Editing an antibody against a Halothiobacillus nucleoside phosphorylase

Our target is a pyrimidine/purine nucleoside phosphorylase from Halothiobacillus: MAITHNSYFDGAVQSLAFDFGNAGATVGVLAPGDHVFNLKARETMTVVAGKMFVTINDMAEFPAAAGTTFDAPEGCTLRMRCDVDTAYLCEFH

Our starting binder is an antibody Fv, with heavy and light chains: VH: QVQLVQSGAEVKKPGSSVKVSCKASGYRFRFYTIHWVRQAPGQGLEWMGVIDPLYDIIDYNQRFKGRVTITADESTSTAYMELSSLRSEDTAVYYCARGGWDQSYLDYWGQGTLVTVSS VL: DIVMTQTPLSLSVTPGQPASISCRSSRSLVKKDGTTLLHWYLQKPGQSPQLLIYKVSNRFIGVPDRFSGSGSGTDFTLKISRVEAEDVGVYYCSQGYDKPITFGQGTKLEIK

Structure prediction before any mutation:
């Protein structure tokens, strides 16, 4: 499988998808802004560089600095707010 | 080997609905979009819409708004396009094709599904 | 919607001779990052369309080097340096700049 480049929202979210684990993974960068996704599968997110503020459904927003890993449950609404370019690793389950 | 295999030809009456399937293989379904494009007999290509299975986002050509529903099932690596309230003008070959969201070129295409709408 | 206009709509070529197809968009297809989202497809008789050229000038895998694309902004050209019998079909330009994706009317290439 080739490494796949994806771009969303006029370049505000860019990722490289690759084979990893059972269901694949992406590494990507979020430009500054509010990024909202409706997840079909559970994801494990690791912030690699920068910082984001994460809201899962209606729960309280929490910060995720570089080195932070969190789970986003299947079926959730995931909001990631960042004030600087923020790099991440996303693993799918 | 990327492959998109579509369901077989259909003959439908005006006013009914058709649902065409597109089964993908040879790549991770969640990481590419599926587009739907139709071609009436002797005519050019008309884009109908796109689904991104990763983020479950969809965009439709407004010419079909209200009549087209595009879905995807990651567990079976299959996309679906349903066209309702069929008219004779909807007689066409319907294609699925693999692509991306912002960079929308269609690198692999299904074999096409002929839908004939007649009384 | 972005209108894509192809010329000619029909082309008859002696084998071994060059062919050229023009495509014009109703607006610039250049994105902020400098990429130009103009693509070319070939539909051979009885077949599905197939990607030939993406982003103006990039040949898709397996496409012979006799096919080349060029252009900028709103004016684009597909060239075939030496037409072969297998090149017959309808050629479509397409823009991926904005949704809905739109196609040119098609150019039918025949061997004479």

The site spans the target's N-terminal segment and neighboring strands and loops, offering aromatic Tyr8, Phe37 and Phe92 alongside charged Asp19, Lys40 and Glu43. Numbering runs sequentially along each chain, without antibody conventions. Every structure and binding effect here is a computed estimate, and none has been measured. Each trial edits the working design, the best so far, and is compared with it.

Trial 1. We begin with isoleucine in place of heavy Tyr27, leucine in place of heavy Phe31, and glutamine in place of light Lys31. The tyrosine has no steady contact, the phenylalanine lies against target Ala17, Gly24, Thr26 and Phe92, and the lysine pairs with target Asp10. The short version: much worse predicted binding. No reliable pose emerges. Losing the ring or the salt bridge could matter, but we cannot separate the edits.

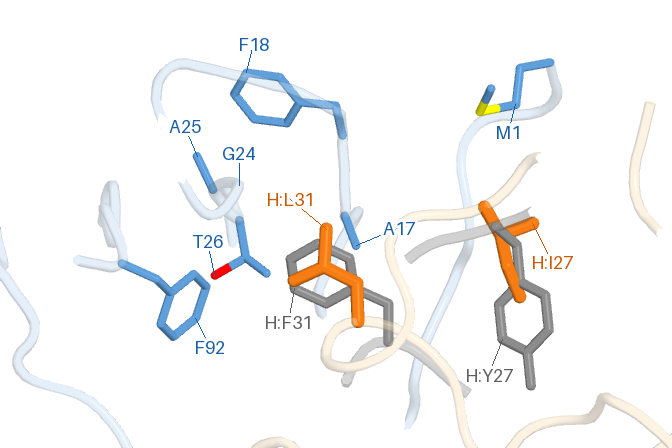
Leucine in place of heavy Phe31 and isoleucine in place of heavy Tyr27, near target Met1, Ala17 and Phe92, with old side chains gray, new ones orange and target residues blue. Dashes in these pictures mark polar contacts in a single prediction; the description keeps to bonds found in a majority of the models.

Trial 2. Next comes glutamine in place of heavy Tyr32, which touches and hydrogen-bonds to target Thr4. Swapping it in should leave predicted binding about equal, so we keep tyrosine. Glutamine still touches Thr4 without the hydrogen bond, while contacts elsewhere come and go. The ring appears dispensable.

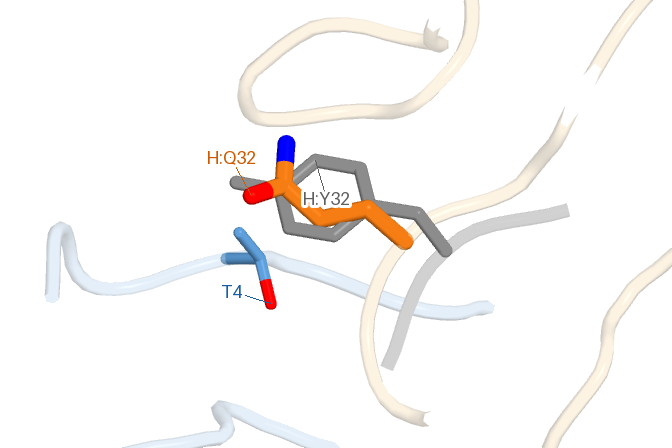
Glutamine in place of heavy Tyr32, beside target Thr4.

Trial 3. On the heavy chain, we put histidine in place of Arg30, leucine in place of Phe31, and glutamate in place of Asp52. The first two original residues touch target Phe92, and the aspartate hydrogen-bonds to target Tyr8. The change seems to hurt predicted binding badly, and the pose becomes uncertain. Leucine at heavy 31 recurs from trial 1, making it a suspect without isolating it.

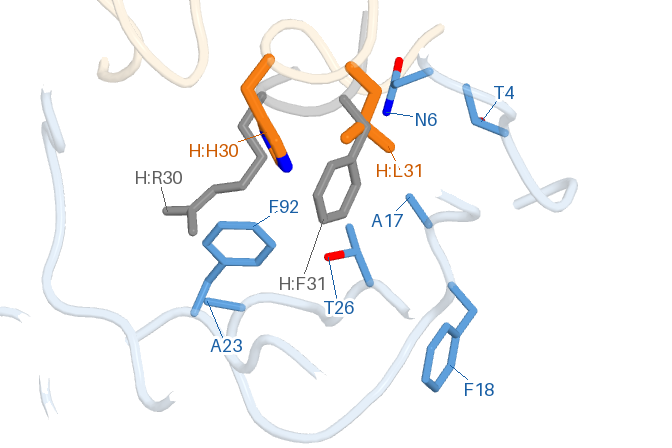
Leucine in place of heavy Phe31 and histidine in place of heavy Arg30, near target Ala17, Ala23 and Phe92.

Trial 4. Now we try tryptophan in place of heavy Arg30, valine in place of heavy Leu54, and tyrosine in place of heavy Asp56. The arginine and leucine rest on target Phe92, and the aspartate forms a salt bridge with target Lys40. The variant shows poorer predicted binding, with no dependable pose. Tyrosine cannot replace the negative charge, though altered packing around Phe92 could also be responsible.

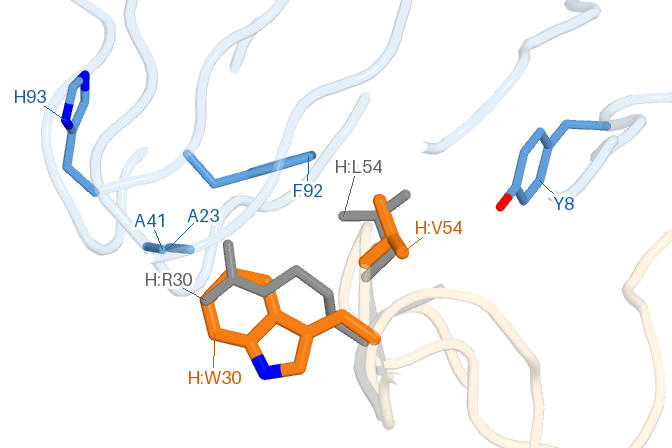
Tryptophan in place of heavy Arg30 and valine in place of heavy Leu54, near target Tyr8, Ala23 and Phe92.

Trial 5. Take aspartate in place of heavy Trp101, whose ring lies against target Tyr8. This edit is predicted to make the antibody bind better, and it enters the working design. Asp101 makes a backbone-to-backbone hydrogen bond with target His5, and heavy Tyr55 gains a hydrogen bond to target Glu43, although heavy Arg30 and Phe31 give up some contacts. Perhaps the smaller side chain lets the loop settle against the target's strand.

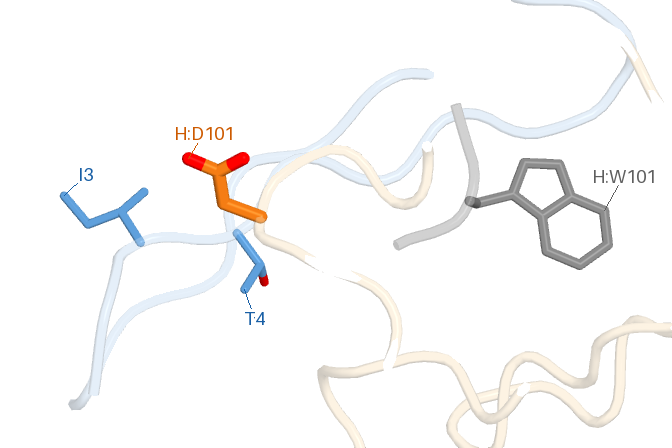
Aspartate in place of heavy Trp101, near target Ile3 and Thr4, with the old binder laid onto the new pose.

Trial 6. We combine histidine in place of heavy Arg30, phenylalanine in place of heavy Tyr55, and tryptophan in place of heavy Asp101. The arginine and aspartate bond to the target backbone at Ala23 and His5, respectively; the tyrosine touches target Tyr8 and Phe37 and bonds to Glu43. In short, expect much worse binding. No clear pose remains. Since the starting design docks with Trp101, histidine's shorter reach or phenylalanine's missing hydroxyl probably contributes.

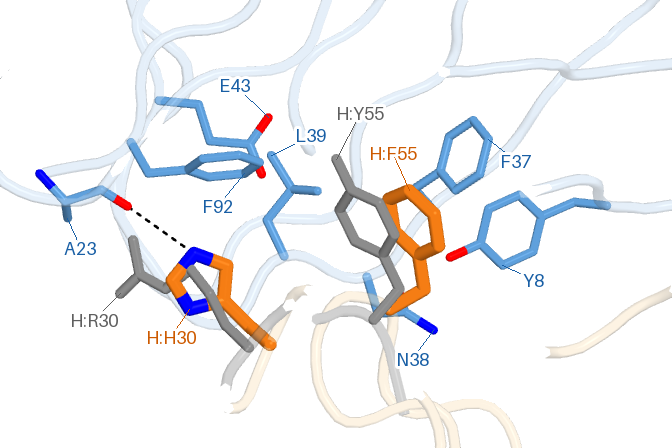
Phenylalanine in place of heavy Tyr55 and histidine in place of heavy Arg30, near target Tyr8, Ala23, Phe37 and Glu43.

Trial 7. We return to glutamine in place of heavy Tyr32, which now bonds to the backbone of target Ala2 and touches Thr4. The swap leaves an about equally good binder in the prediction, and tyrosine stays. Glutamine keeps only the Thr4 contact, while heavy Phe31 regains a backbone hydrogen bond to target Asn6, possibly offsetting the loss.

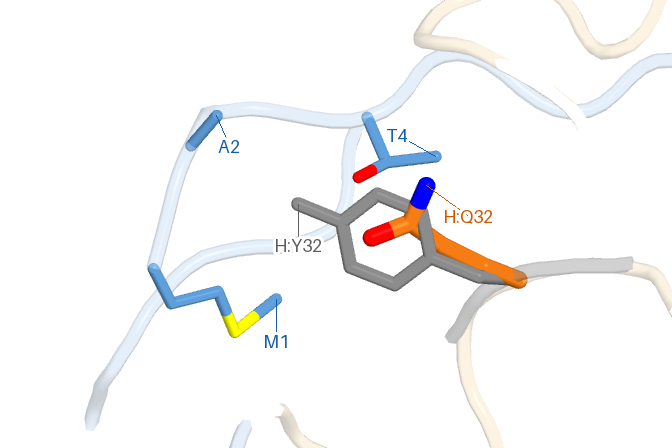
Glutamine in place of heavy Tyr32, near target Met1, Ala2 and Thr4.

Trial 8. Here we have histidine in place of heavy Tyr27, phenylalanine in place of heavy Tyr32, and phenylalanine in place of heavy Leu54. The originals touch target Met1, Thr4 and Phe92, respectively. The combination seems to hurt predicted binding greatly and yields no trustworthy pose. Glutamine has shown that the hydroxyl at heavy 32 is expendable, so suspicion leans toward the other edits, perhaps crowding beside target Phe92.

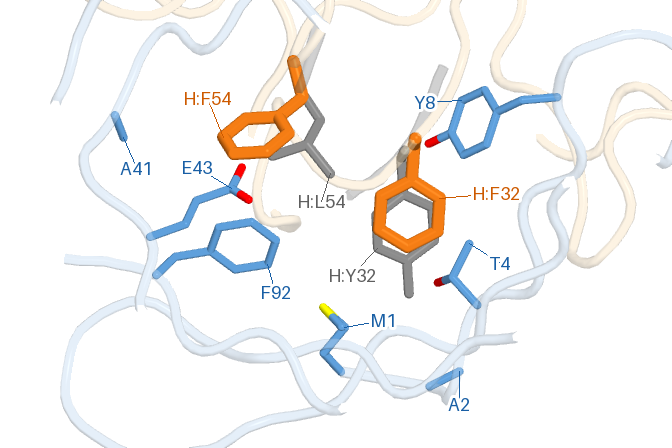
Phenylalanine in place of both heavy Leu54 and heavy Tyr32, near target Thr4, Tyr8 and Phe92.

Trial 9. Consider glutamine in place of heavy Asp102, which only grazes target His5. The variant shows essentially unchanged predicted binding, and we retain aspartate. Gln102 takes over the backbone bond to His5 from heavy Asp101. The loop apparently trades one anchor for another, with little need for charge at heavy 102.

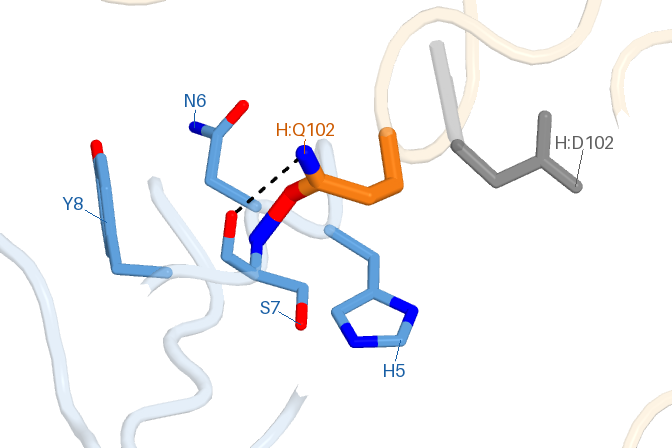
Glutamine in place of heavy Asp102, beside target His5 through Tyr8.

Trial 10. We try tyrosine in place of heavy Phe31, which nestles against target Ala17, Gly24 and Phe92 and bonds through its backbone to target Thr4. The edit is expected to make the antibody bind worse, so phenylalanine stays. Tyrosine gains hydrogen bonds to the backbone of target Phe18 and Ala25 but loses the Gly24 contact and Thr4 bond. Accommodating the hydroxyl may displace a well-seated ring.

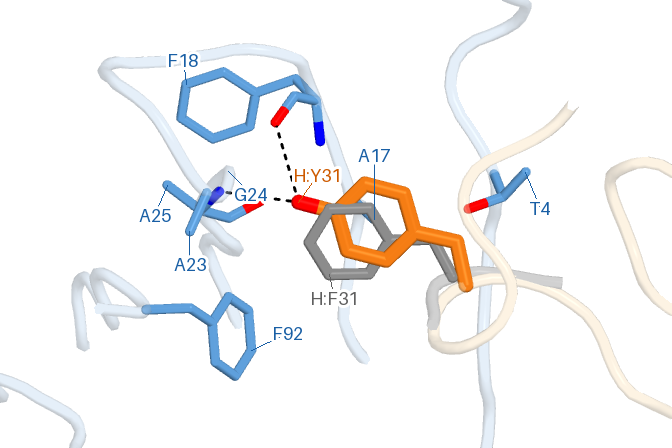
Tyrosine in place of heavy Phe31, among target Ala17, Phe18, Gly24, Ala25 and Phe92.

Trial 11. Next we put aspartate in place of heavy Tyr27, proline in place of heavy Phe31, and isoleucine in place of heavy Pro53. The tyrosine touches target Met1, the phenylalanine covers the patch around target Ala17, and the original proline brushes target Lys40. The upshot is much worse predicted binding, without a credible pose. Moving prolines may reshape both loops, and the ring at heavy 31 is gone again.

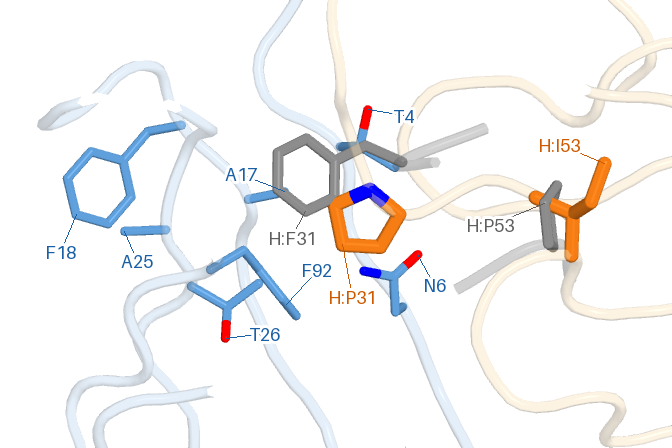
Proline in place of heavy Phe31 and isoleucine in place of heavy Pro53, near target Ala17, Thr26 and Phe92.

Trial 12. Now take asparagine in place of heavy Thr33, which has no consistent target contact. Swapping it in gives a predicted stronger binder, and we carry it forward. Asparagine only skims target Asn6, too little for the contacts to explain the gain.

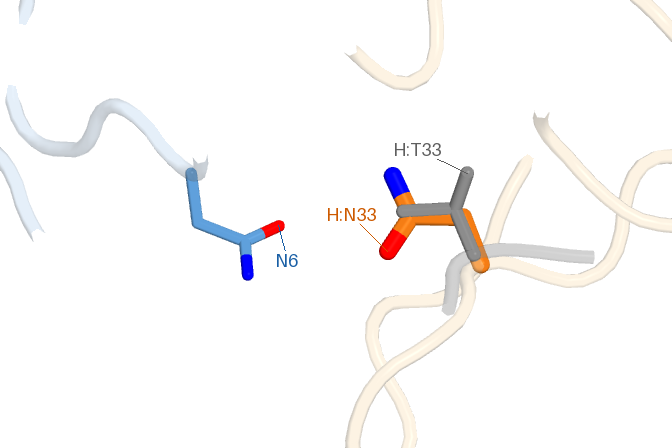
Asparagine in place of heavy Thr33, near target Asn6.

Trial 13. We put tryptophan in place of heavy Asp56, the salt-bridge partner of target Lys40. The change seems to hurt predicted binding, so aspartate remains. Tryptophan still touches the lysine, but the salt bridge disappears, along with heavy Ala72's backbone bond to it and heavy Asp52's packing against target Tyr8. Together with trial 4, this suggests an aromatic ring is a poor substitute for charge here.

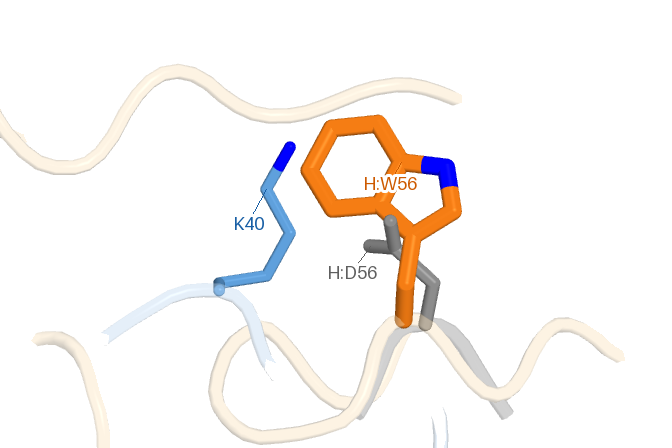
Tryptophan in place of heavy Asp56, beside target Lys40.

Trial 14. This time we use lysine in place of heavy Arg30, glutamine in place of heavy Tyr32, and threonine in place of heavy Ser104. The arginine reaches target Phe92 and the Ala23 backbone, the tyrosine meets target Ala2 and Thr4, and the serine has no steady contact. The variant shows better predicted binding and becomes the working design. Lysine preserves arginine's contacts, glutamine keeps Thr4, and threonine stays clear of the target. Heavy Phe31 and Gln103 gain contacts with target Asn6, which may help, but no single edit earns the credit.

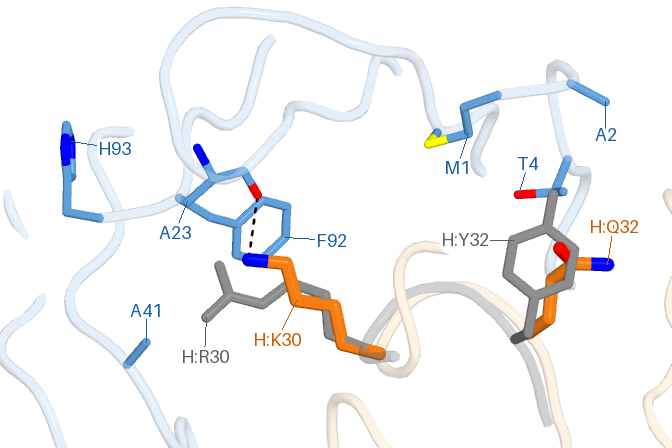
Lysine in place of heavy Arg30 and glutamine in place of heavy Tyr32, near target Thr4, Ala23 and Phe92.

Trial 15. We try threonine in place of heavy Arg28, proline in place of heavy Phe31, and aspartate in place of heavy Tyr55. The arginine pairs with target Asp19, the phenylalanine sits against target Ala17 and Phe92, and the tyrosine meets target Tyr8, Phe37 and Glu43. These edits are predicted to make the antibody bind far worse, and its placement is unresolved. Likely causes include the lost rings, the lost salt bridge, and a new negative charge near Glu43.

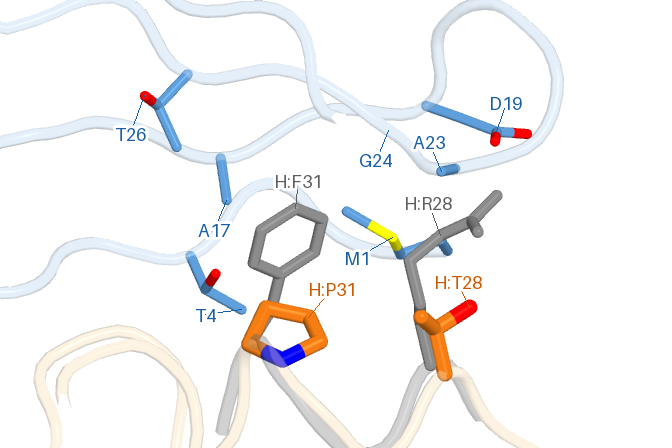
Proline in place of heavy Phe31 and threonine in place of heavy Arg28, near target Ala17, Asp19 and Gly24, with the variant laid onto the earlier design's pose.

Trial 16. On the light chain, we put leucine in place of Val30, serine in place of Gly96, and leucine in place of Tyr97. None of the originals steadily touches the target. The short version: better predicted binding, and we keep all three. The replacements make no steady contact either, but heavy Asp102 and Gln103 engage target His5, while some contacts with target Asn6, Tyr8 and Glu43 fade. The effect may be indirect, through support of the heavy chain's third loop.

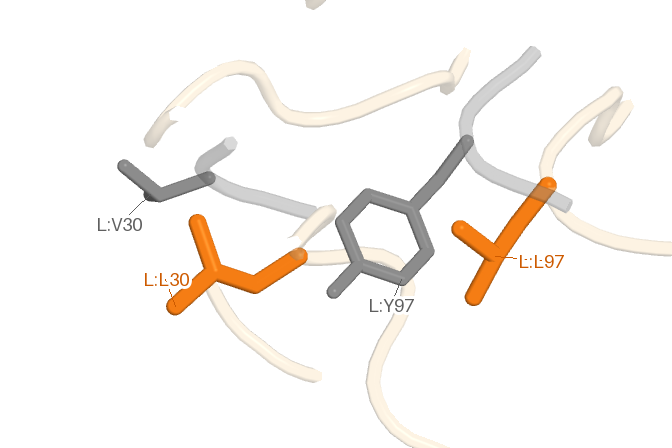
Leucine in place of both light Val30 and light Tyr97, with no target residue close enough to be drawn.

The best design overall carries heavy Lys30, Gln32, Asn33, Asp101 and Thr104, with light Leu30, Ser96 and Leu97. Its modelled interface is confident, and it is predicted to bind far better than the start.

Its sequence is: VH: QVQLVQSGAEVKKPGSSVKVSCKASGYRFKFQNIHWVRQAPGQGLEWMGVIDPLYDIIDYNQRFKGRVTITADESTSTAYMELSSLRSEDTAVYYCARGGDDQTYLDYWGQGTLVTVSS VL: DIVMTQTPLSLSVTPGQPASISCRSSRSLLKKDGTTLLHWYLQKPGQSPQLLIYKVSNRFIGVPDRFSGSGSGTDFTLKISRVEAEDVGVYYCSQSLDKPITFGQGTKLEIK

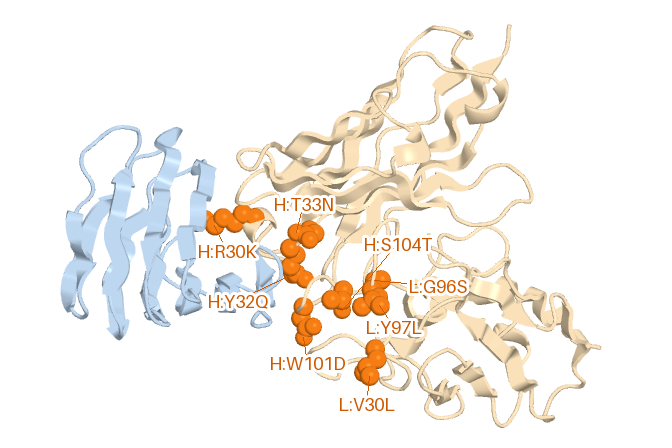
The whole final complex, with the target pale blue, the binder pale orange, and side chains that differ from the start as orange spheres.

So what does this target want? The predictions favor an interface carried by the heavy chain. They favor phenylalanine at heavy 31, against target Ala17, Gly24 and Phe92, and acidic heavy Asp56 opposite target Lys40. At heavy 101, aspartate is preferred to tryptophan, with the loop bonding to the target's His5 backbone. Heavy 32 accepts tyrosine or glutamine, and heavy 102 aspartate or glutamine.

Other preferences rest on combined edits and are less certain: positive heavy Arg28 facing target Asp19, a long basic side chain at heavy 30 reaching target Ala23, and medium-sized, nonpolar heavy Leu54 against target Phe92. Likewise, heavy Asp52 supplies a hydrogen bond to target Tyr8, while heavy Tyr55 offers a ring to target Tyr8 and Phe37 and a hydroxyl to Glu43.

The predictions argue against replacing heavy Phe31, even with tyrosine, against aromatics at heavy 56, and against disturbing several of these anchors together. They also favor exploring residues just outside the contact surface, where gains can appear without any strong new contact from the edited side chain.